The target was the restriction endonuclease BglII.

Target sequence: MAGLDAVSINLWPSFVEKVQDVVRAGLERLAVDAGKNGFGACCENDLNRELFFRMRRIAANRHKLLLSLSPCPALCREHTWNLVPVNEANNQPSPDDPERTPRENKRPDFQWSFQDDQAVDLDRATRTYVVECKRLGQAIGTWIFNMNYVAQGVRRYIDKSHLYGKDDIGGCMIGYIQSMDVETIWTEVDQQLNMAGYERLPKPSPFPGSSVLHFASHDLTRLDSSSPFQLNHVWVDLR

Starting minibinder sequence: SEERREYEEFLDAVRANFQRDVRAARAEVRRLRERAARAGGDAGERRVRRLDARLDSLDSQEEQFMKNYRQTKAKVRAMR

Co-folded model of the target and the binder:
Amino acid sequence: MAGLDAVSINLWPSFVEKVQDVVRAGLERLAVDAGKNGFGACCENDLNRELFFRMRRIAANRHKLLLSLSPCPALCREHTWNLVPVNEANNQPSPDDPERTPRENKRPDFQWSFQDDQAVDLDRATRTYVVECKRLGQAIGTWIFNMNYVAQGVRRYIDKSHLYGKDDIGGCMIGYIQSMDVETIWTEVDQQLNMAGYERLPKPSPFPGSSVLHFASHDLTRLDSSSPFQLNHVWVDLR
Amino acid sequence: SEERREYEEFLDAVRANFQRDVRAARAEVRRLRERAARAGGDAGERRVRRLDARLDSLDSQEEQFMKNYRQTKAKVRAMR
Repeated sequence: MAGLDAVSINLWPSFVEKVQDVVRAGLERLAVDAGKNGFGACCENDLNRELFFRMRRIAANRHKLLLSLSPCPALCREHTWNLVPVNEANNQPSPDDPERTPRENKRPDFQWSFQDDQAVDLDRATRTYVVECKRLGQAIGTWIFNMNYVAQGVRRYIDKSHLYGKDDIGGCMIGYIQSMDVETIWTEVDQQLNMAGYERLPKPSPFPGSSVLHFASHDLTRLDSSSPFQLNHVWVDLR
Repeated sequence: SEERREYEEFLDAVRANFQRDVRAARAEVRRLRERAARAGGDAGERRVRRLDARLDSLDSQEEQFMKNYRQTKAKVRAMR
């Protein structure tokens, strides 16, 4: 029975879709709770921690529900998928790694691993989906959020010195909107993309059924890795 | 109740995806079955029997899934 739905099926896109569903649900919950509890203006690390807790809870609870629906692995391979993100802020690697770079942001904010159980070489069977988060809005003193979104966010998927998405995996930028309207943020972010020589971003559109999420995507050109690389942008309204 | 609504929406999405996938699988198996029946002969008849067994298996899996779905949804609706 396992073969019919699995014939010629590339499972990576389905895994990415499920990860994206967890991210969106986490961001929706984050926006609701940020409004109730007044933490929408927090620093990036605090927002990432709050998002992590919500995605972790959602992923764990959804896994329990999936296990209740079907024990049949042929139609429910999702039972084996680990949709709980790895959060780089929880632990730092040992400092004795001799090839450490000077950039403290070389580790992605969130990542998910997919193990292809049909791969011949299991050492090469693991693929990852990477998510990087940045704040968006009006500059505060010397903190120019919309510029940093590109210079300290998008660039990490392109710069060959980073580990982010260097293979054929897709990636995601999360933008925490703390001030400004979406059109103004987009104009500034897109100008920064253009100045950096990166592909332009279409104006983010409201996600269907959401009052707080906007999304857009563009394909990035990468010289030393898979190209084009699809970078998804999800902006959450925390104002 | 926000959490309950989220779980119900998730369950409904999973059910809809499952039913779509089963419908597609049944349609493909039926197409192959018709081709095997037209070809005929001992080989064609063997293929038809195998494809009928697959249709029966899909029906059985769908029935079990829907039973589990109804039970799980009832548990979620009882959450407070």

All structures and binding effects described here are computed estimates that only experiments could confirm.

## Mutant 1: Q61N, Q71K, T72F

Together, Q61N, Q71K and T72F, all in the binder's second helix, were expected to reduce affinity. In the starting design, Gln61 lay against target Leu75 and Thr72 against target Ser68, while Gln71 had no stable partner. The mutant could not be placed reliably on the target. A bulky phenylalanine might have crowded Ser68, but no single mutation could be blamed. The starting design remained the parent sequence.

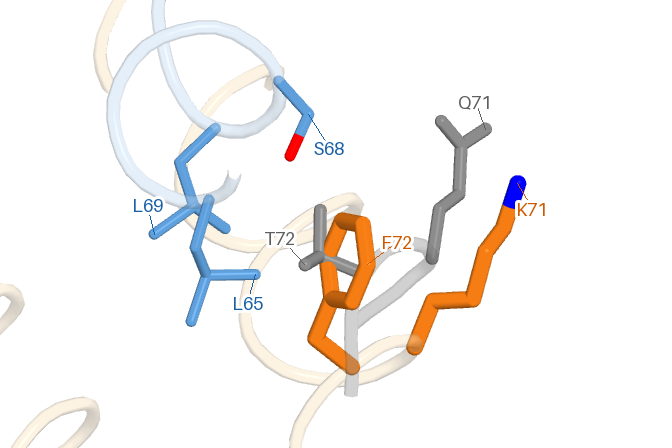
T72F and Q71K near target Leu65, Ser68 and Leu69, with old side chains in gray, new ones in orange and target residues in blue. Only one of the repeated predictions is pictured each time, with dashes for its possible hydrogen bonds; the description keeps to bonds found in a majority of the models.

## Mutant 2: A13S, D21I, L32F

The first-helix mutations A13S, D21I and L32F were expected to enhance affinity. Binder positions 13 and 32 made no consistent contact before or after. Asp21 had also lacked a partner, whereas Ile21 grazed target Leu75. Replacing a charge with a hydrocarbon near a leucine may have helped, although so light a contact explained little. All three mutations entered the parent sequence.

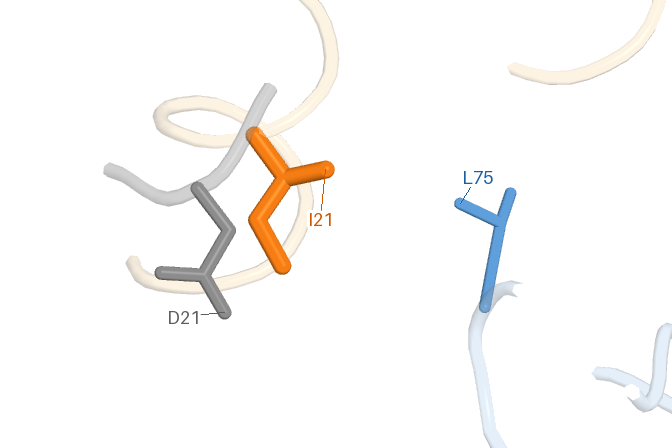
D21I beside target Leu75.

## Mutant 3: F10Y

A reduction in affinity was expected from F10Y, in the first helix. Like Phe10, Tyr10 rested on target Arg62 and Leu66, and binder Ile21 gained packing against target Leu75 and Cys76. These contacts did not account for the decline. One possibility was that the added hydroxyl, which is costly to bury without a hydrogen-bond partner, suited this site poorly. Phe10 was kept.

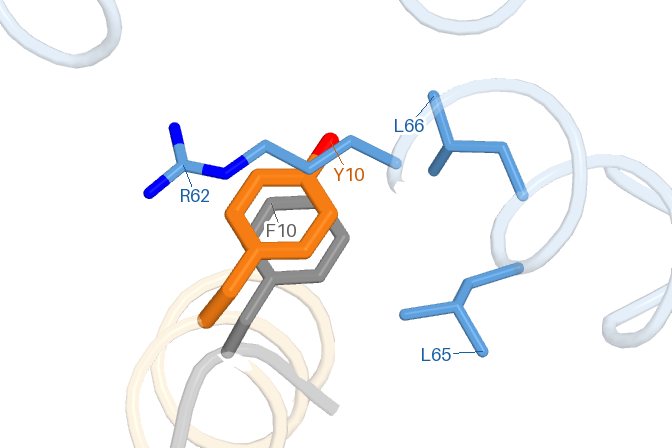
F10Y with target Arg62, Leu65 and Leu66.

## Mutant 4: S13A

Restoring the original alanine with S13A was expected to leave affinity essentially unchanged. Neither side chain engaged the target consistently in this pose. This suggested that the gain in mutant 2 had come from D21I, L32F or both. The parent sequence retained Ser13.

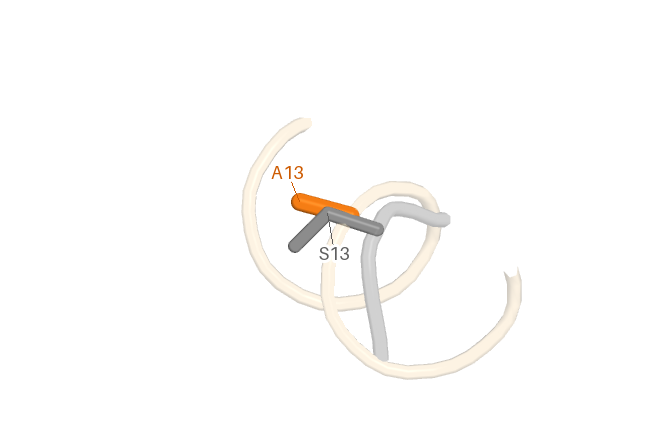
S13A, with no target residue close enough to be drawn.

## Mutant 5: N17D

On its own, N17D was expected to enhance affinity. Asn17, in the first helix, had no regular partner, but Asp17 formed a salt bridge with target Lys18, hydrogen-bonded to target Ser14 and packed against target Leu11. Aspartate is about the size of asparagine, so its negative charge, complementing the lysine, was the likely advantage.

The binder also shifted on the target. Its Glu6 gained a salt bridge to target Arg62 and its Phe10 reached target Lys18 and Leu83, while its Glu3 lost a salt bridge to target Arg57. The benefit may therefore have been spread across the interface. This mutant became the parent sequence.

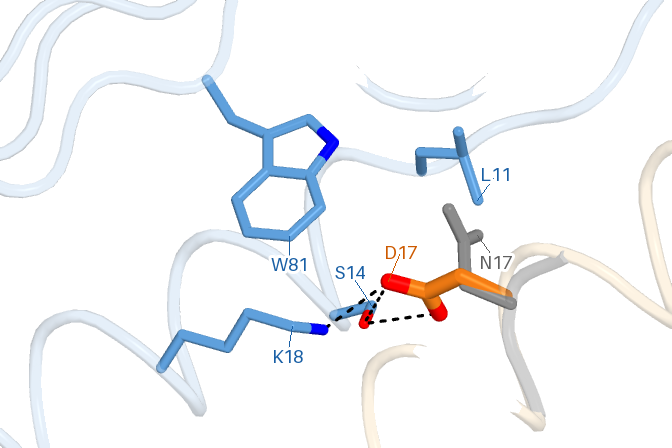
N17D with target Leu11, Ser14, Lys18 and Trp81, the old binder overlaid on the new pose.

## Mutant 6: E9R, Q64M, N68S

Combining E9R in the first helix with Q64M and N68S in the second was expected to enhance affinity. Glu9 had brushed target Arg24, whereas Arg9 had no lasting contact. Met64 lay on target Pro71 as Gln64 had, offering a less polar surface to the proline ring. Ser68 preserved the packing of Asn68 against target Leu69, but the backbone hydrogen bond moved from Leu69 to target Ser70. Binder Phe32 also lost a contact with target Met1. The methionine or the new hydrogen bond could have helped, but neither was tested alone. All three mutations were carried forward.

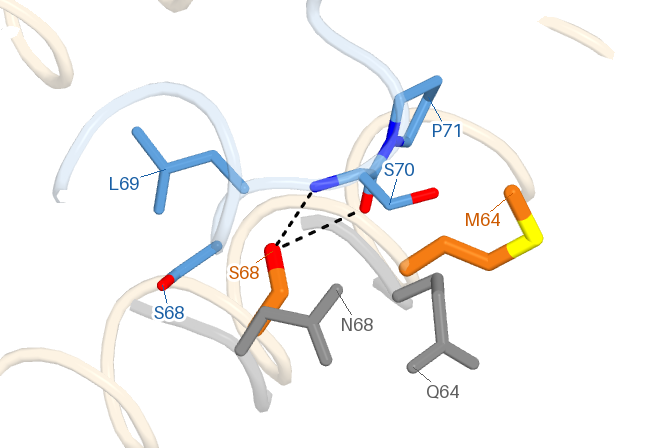
N68S and Q64M along target Ser68, Leu69, Ser70 and Pro71.

## Mutant 7: V14D

With V14D, affinity was expected to fall sharply. Val14, in the first helix, had packed against target Leu66, and the mutant yielded no dependable bound structure. Aspartate probably removed a hydrophobic contact while placing a charge where it would be expensive to strip of water. Val14 stayed in the parent sequence.

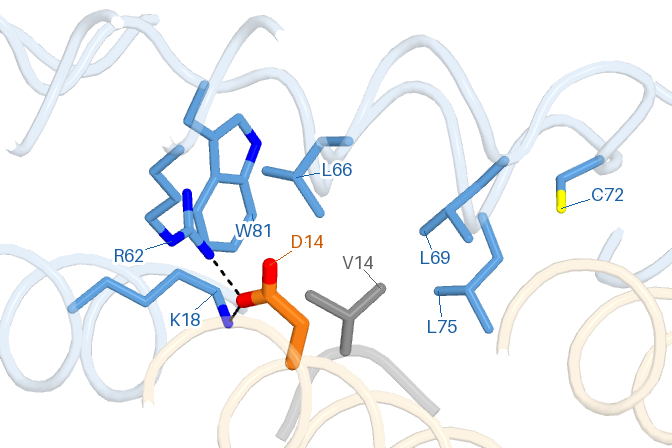
V14D amid target Lys18, Arg62, Leu66, Leu69, Cys72, Leu75 and Trp81.

## Mutant 8: Q61N

Little change in affinity was expected when Q61N was made alone. By this stage, binder Gln61 only skimmed target Met1, Leu4 and Pro71, and the shorter Asn61 just reached target Cys72. Trading one loosely engaged amide for another apparently mattered little. This hinted that the other mutations had caused the decline in mutant 1, though the parent sequence had since changed. Gln61 was retained.

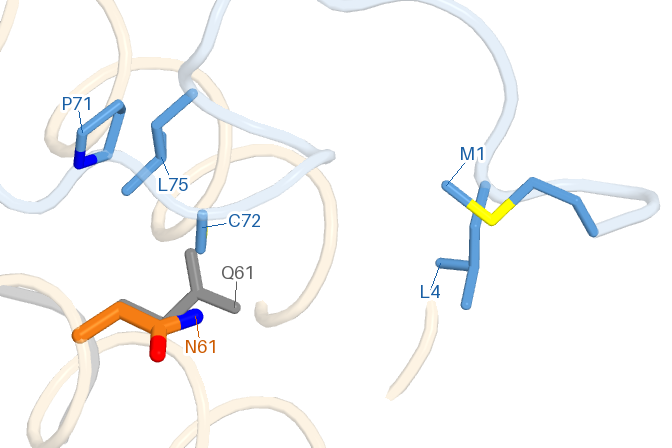
Q61N near target Met1, Leu4, Pro71, Cys72 and Leu75.

## Mutant 9: S13P

The S13P mutation was expected to reduce affinity severely. Binder Ser13, previously without a partner, now hydrogen-bonded to target Lys18 in the parent sequence. With proline, no reliable complex emerged. Proline lacks both the hydroxyl and the backbone NH needed within a helix, so it may have distorted the first helix next to Phe10, Val14 and Asp17. It was not adopted.

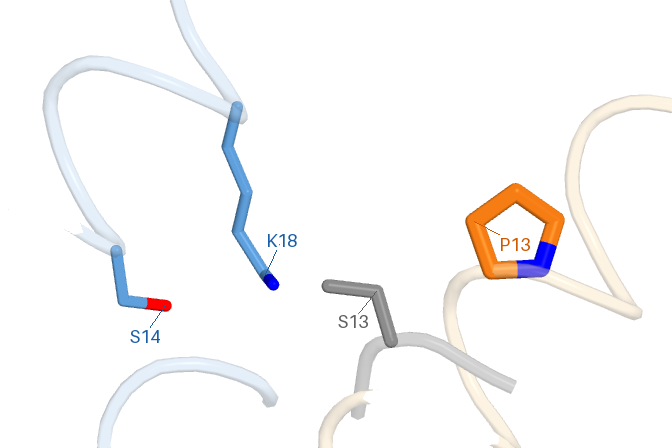
S13P beside target Ser14 and Lys18.

## Mutant 10: Q61I

Affinity was expected to rise with Q61I. Where binder Gln61 had lightly touched target Met1, Leu4 and Pro71, Ile61 lightly touched only Leu4, so added contact did not explain the gain. Since asparagine had made no difference, a nonpolar side chain may simply have suited these hydrophobic neighbors better than an amide. Ile61 joined the parent sequence.

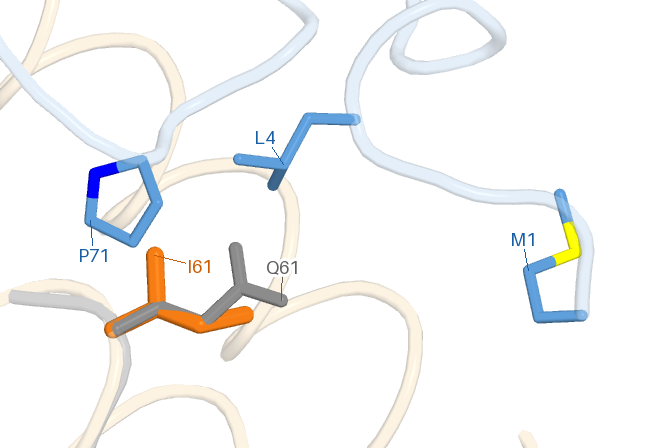
Q61I near target Met1, Leu4 and Pro71.

## Mutant 11: E6G, V14D, M64K

A large drop in affinity was expected for E6G, V14D and M64K together. Glu6 had formed salt bridges with target Arg29 and Arg62, while Gly6 scarcely reached Arg62. In a shifted pose, Asp14 paired with target Lys18 and Arg77 in place of valine's packing on Leu66. Lys64 gave up methionine's contact with target Pro71 and merely grazed Ser70.

Binder Asp17, Arg20 and Ile21 gained contacts, but binder Leu11 left target Leu65, Ser13 lost its bond to target Lys18, and Asp17 left target Leu11. The new salt bridges apparently could not offset the combined losses, and the parent sequence was unchanged.

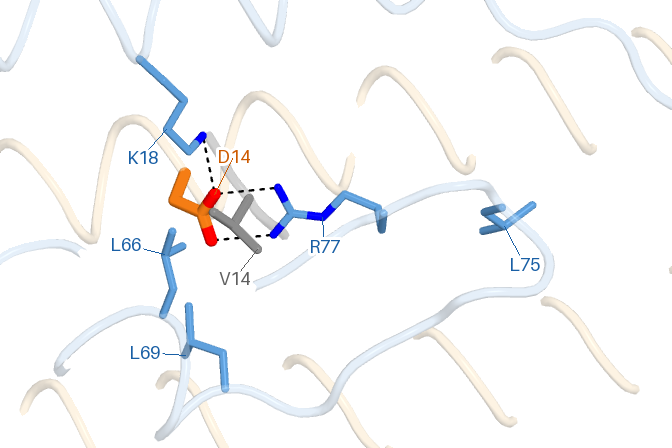
V14D with target Lys18, Leu66, Leu69, Leu75 and Arg77.

## Mutant 12: I61L

Exchanging isomers with I61L was expected to have no appreciable effect on affinity. Leu61 packed more fully than Ile61, against target Leu4 and Pro71, and binder Phe65 also reached Pro71. That extra packing brought no clear benefit, suggesting that hydrophobic character mattered more here than exact shape. The parent sequence kept Ile61.

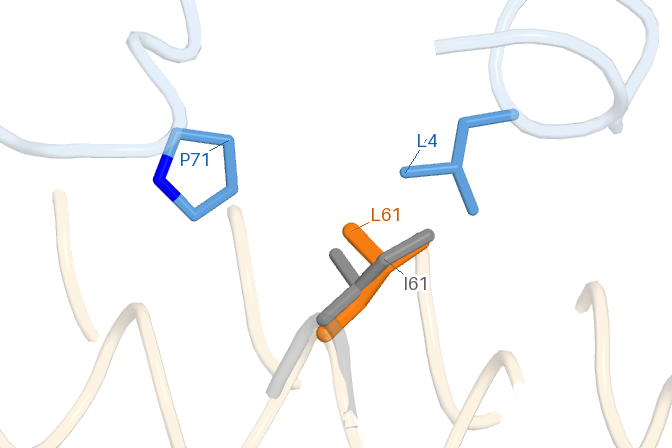
I61L beside target Leu4 and Pro71.

## Mutant 13: A24E, E28Q, M64K

The set A24E, E28Q and M64K was expected to reduce affinity greatly. In the first helix, Ala24 had brushed target Val7 and Ile9, and Glu24 brushed only Ile9. Gln28 turned a glancing contact with Val7 into packing and hydrogen-bonded to the backbone of target Ser8. Lys64 still lay on target Pro71.

Elsewhere, binder Arg20 and Ile21 gained contacts, but binder Leu11 lost target Leu65, and binder Asp17 left target Leu11 and came near the like-charged target Glu17. That repulsion, or the new charges beside nonpolar residues, may have outweighed the gains. None of the mutations was kept.

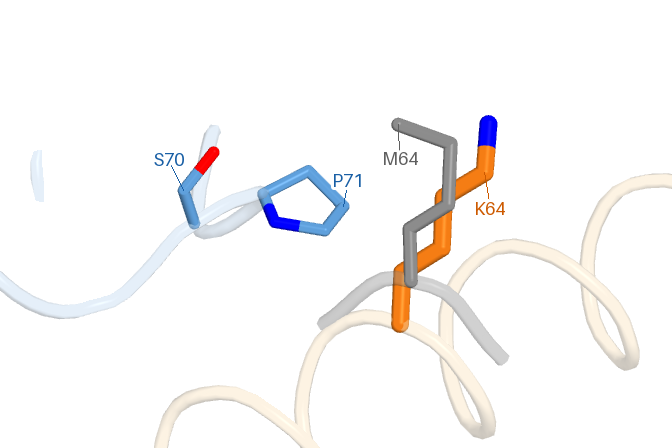
M64K with target Ser70 and Pro71.

## Mutant 14: V14D

Repeated in the parent sequence that now carried Ile61, V14D was again expected to cause a steep loss of affinity. The valine's contact with target Leu66 gave way to a complex that could not be modelled with confidence. The improvement in the second helix evidently did not make this charge tolerable, and Val14 remained.

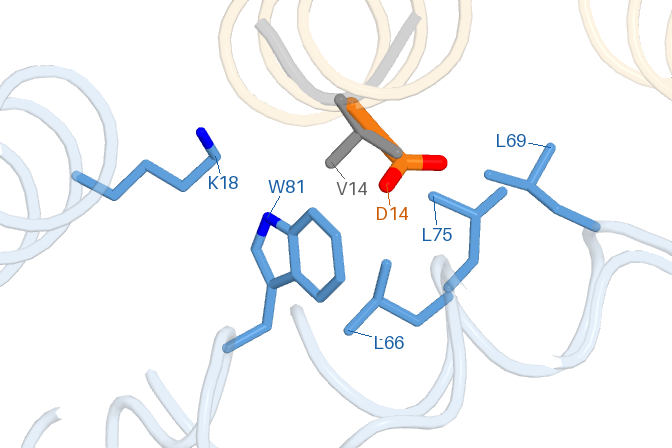
V14D near target Lys18, Leu66, Leu69, Leu75 and Trp81, the mutant overlaid on the earlier design's pose.

## Mutant 15: V14D, R54D, S68N

When V14D was joined by R54D and S68N, affinity was expected to decrease. The pose moved, and Asp14 traded valine's contact with target Leu66 for packing on Leu69 and a salt bridge to Lys18. In the second helix, Arg54 had skimmed target Ala2 and Gly3, whereas Asp54 lay on target Leu4 and hydrogen-bonded to its backbone. Asn68 moved the backbone hydrogen bond from target Ser70 back to Leu69.

Binder Tyr7 gained a hydrogen bond to target Asn61, but Phe10 lost target Leu83, Ser13 lost target Lys18, and Asp17 left target Leu11 and approached target Glu17. The decline was milder than with V14D alone, so the second-helix mutations may have partly compensated. The parent sequence was retained.

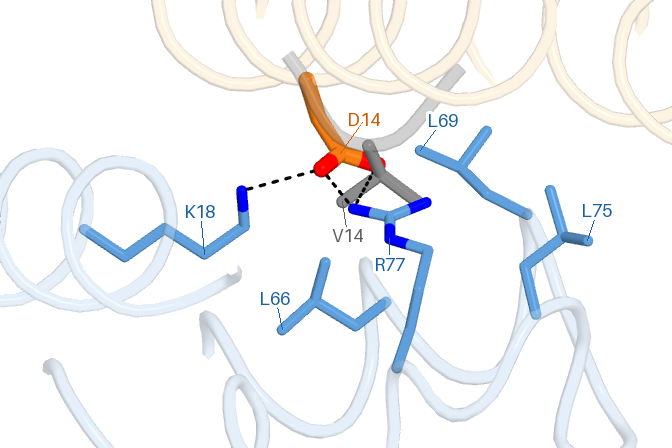
V14D among target Lys18, Leu66, Leu69, Leu75 and Arg77.

## Mutant 16: E6P, A25V, Y69G

Introducing E6P, A25V and Y69G was expected to reduce affinity markedly. Binder Glu6 had paired with target Arg29 and Arg62, Ala25 had grazed target Leu4 and Val7, and Tyr69 had grazed target Leu69. No trustworthy bound structure was obtained. Proline removed the charge needed for those salt bridges, and both proline and glycine tend to destabilize helices, but the individual effects could not be separated. The mutant was discarded.

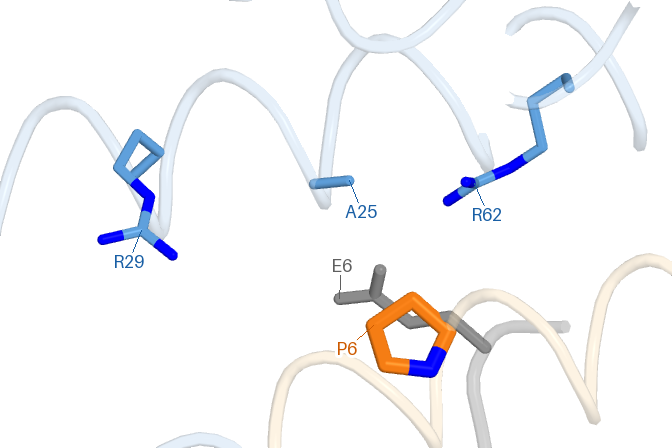
E6P near target Ala25, Arg29 and Arg62.

## The final design

Mutant 10 was the best design overall, carrying E9R, A13S, N17D, D21I, L32F, Q61I, Q64M and N68S. Its interface was modelled with confidence, and it was expected to have much higher affinity than the starting design.

Final sequence: SEERREYERFLDSVRADFQRIVRAARAEVRRFRERAARAGGDAGERRVRRLDARLDSLDSIEEMFMKSYRQTKAKVRAMR

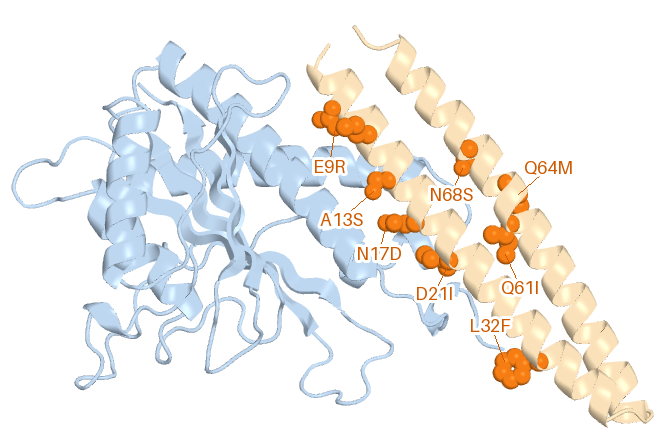
The final complex, with the target in pale blue, the binder in pale orange and side chains that differ from the start as orange spheres.

The predictions favored a hydrophobic center against target Leu65, Leu66 and Leu69, supplied by binder Tyr7, Phe10, Leu11, Val14 and Phe65. Phenylalanine was preferred to tyrosine at position 10, and valine strongly preferred to aspartate at position 14. Nonpolar side chains extended this surface, with Phe18 and Ile21 on target Leu4, Met64 on target Pro71, and isoleucine or leucine at position 61.

Around that center, the predictions favored acidic residues facing the target's basic ones. Asp17, paired with target Lys18, had the clearest support, while Glu6 bridged target Arg29 and Arg62, although it was never mutated alone. Small polar residues added hydrogen bonds, from Ser13 to target Lys18 and from Ser68 to the backbone of target Ser70.

The predictions argued against aspartate at position 14, even when it found salt bridges, and against proline at position 13. More tentatively, because the evidence came from combined mutations, they disfavored lysine at position 64, glycine or proline at position 6, and poses that brought binder Asp17 close to target Glu17.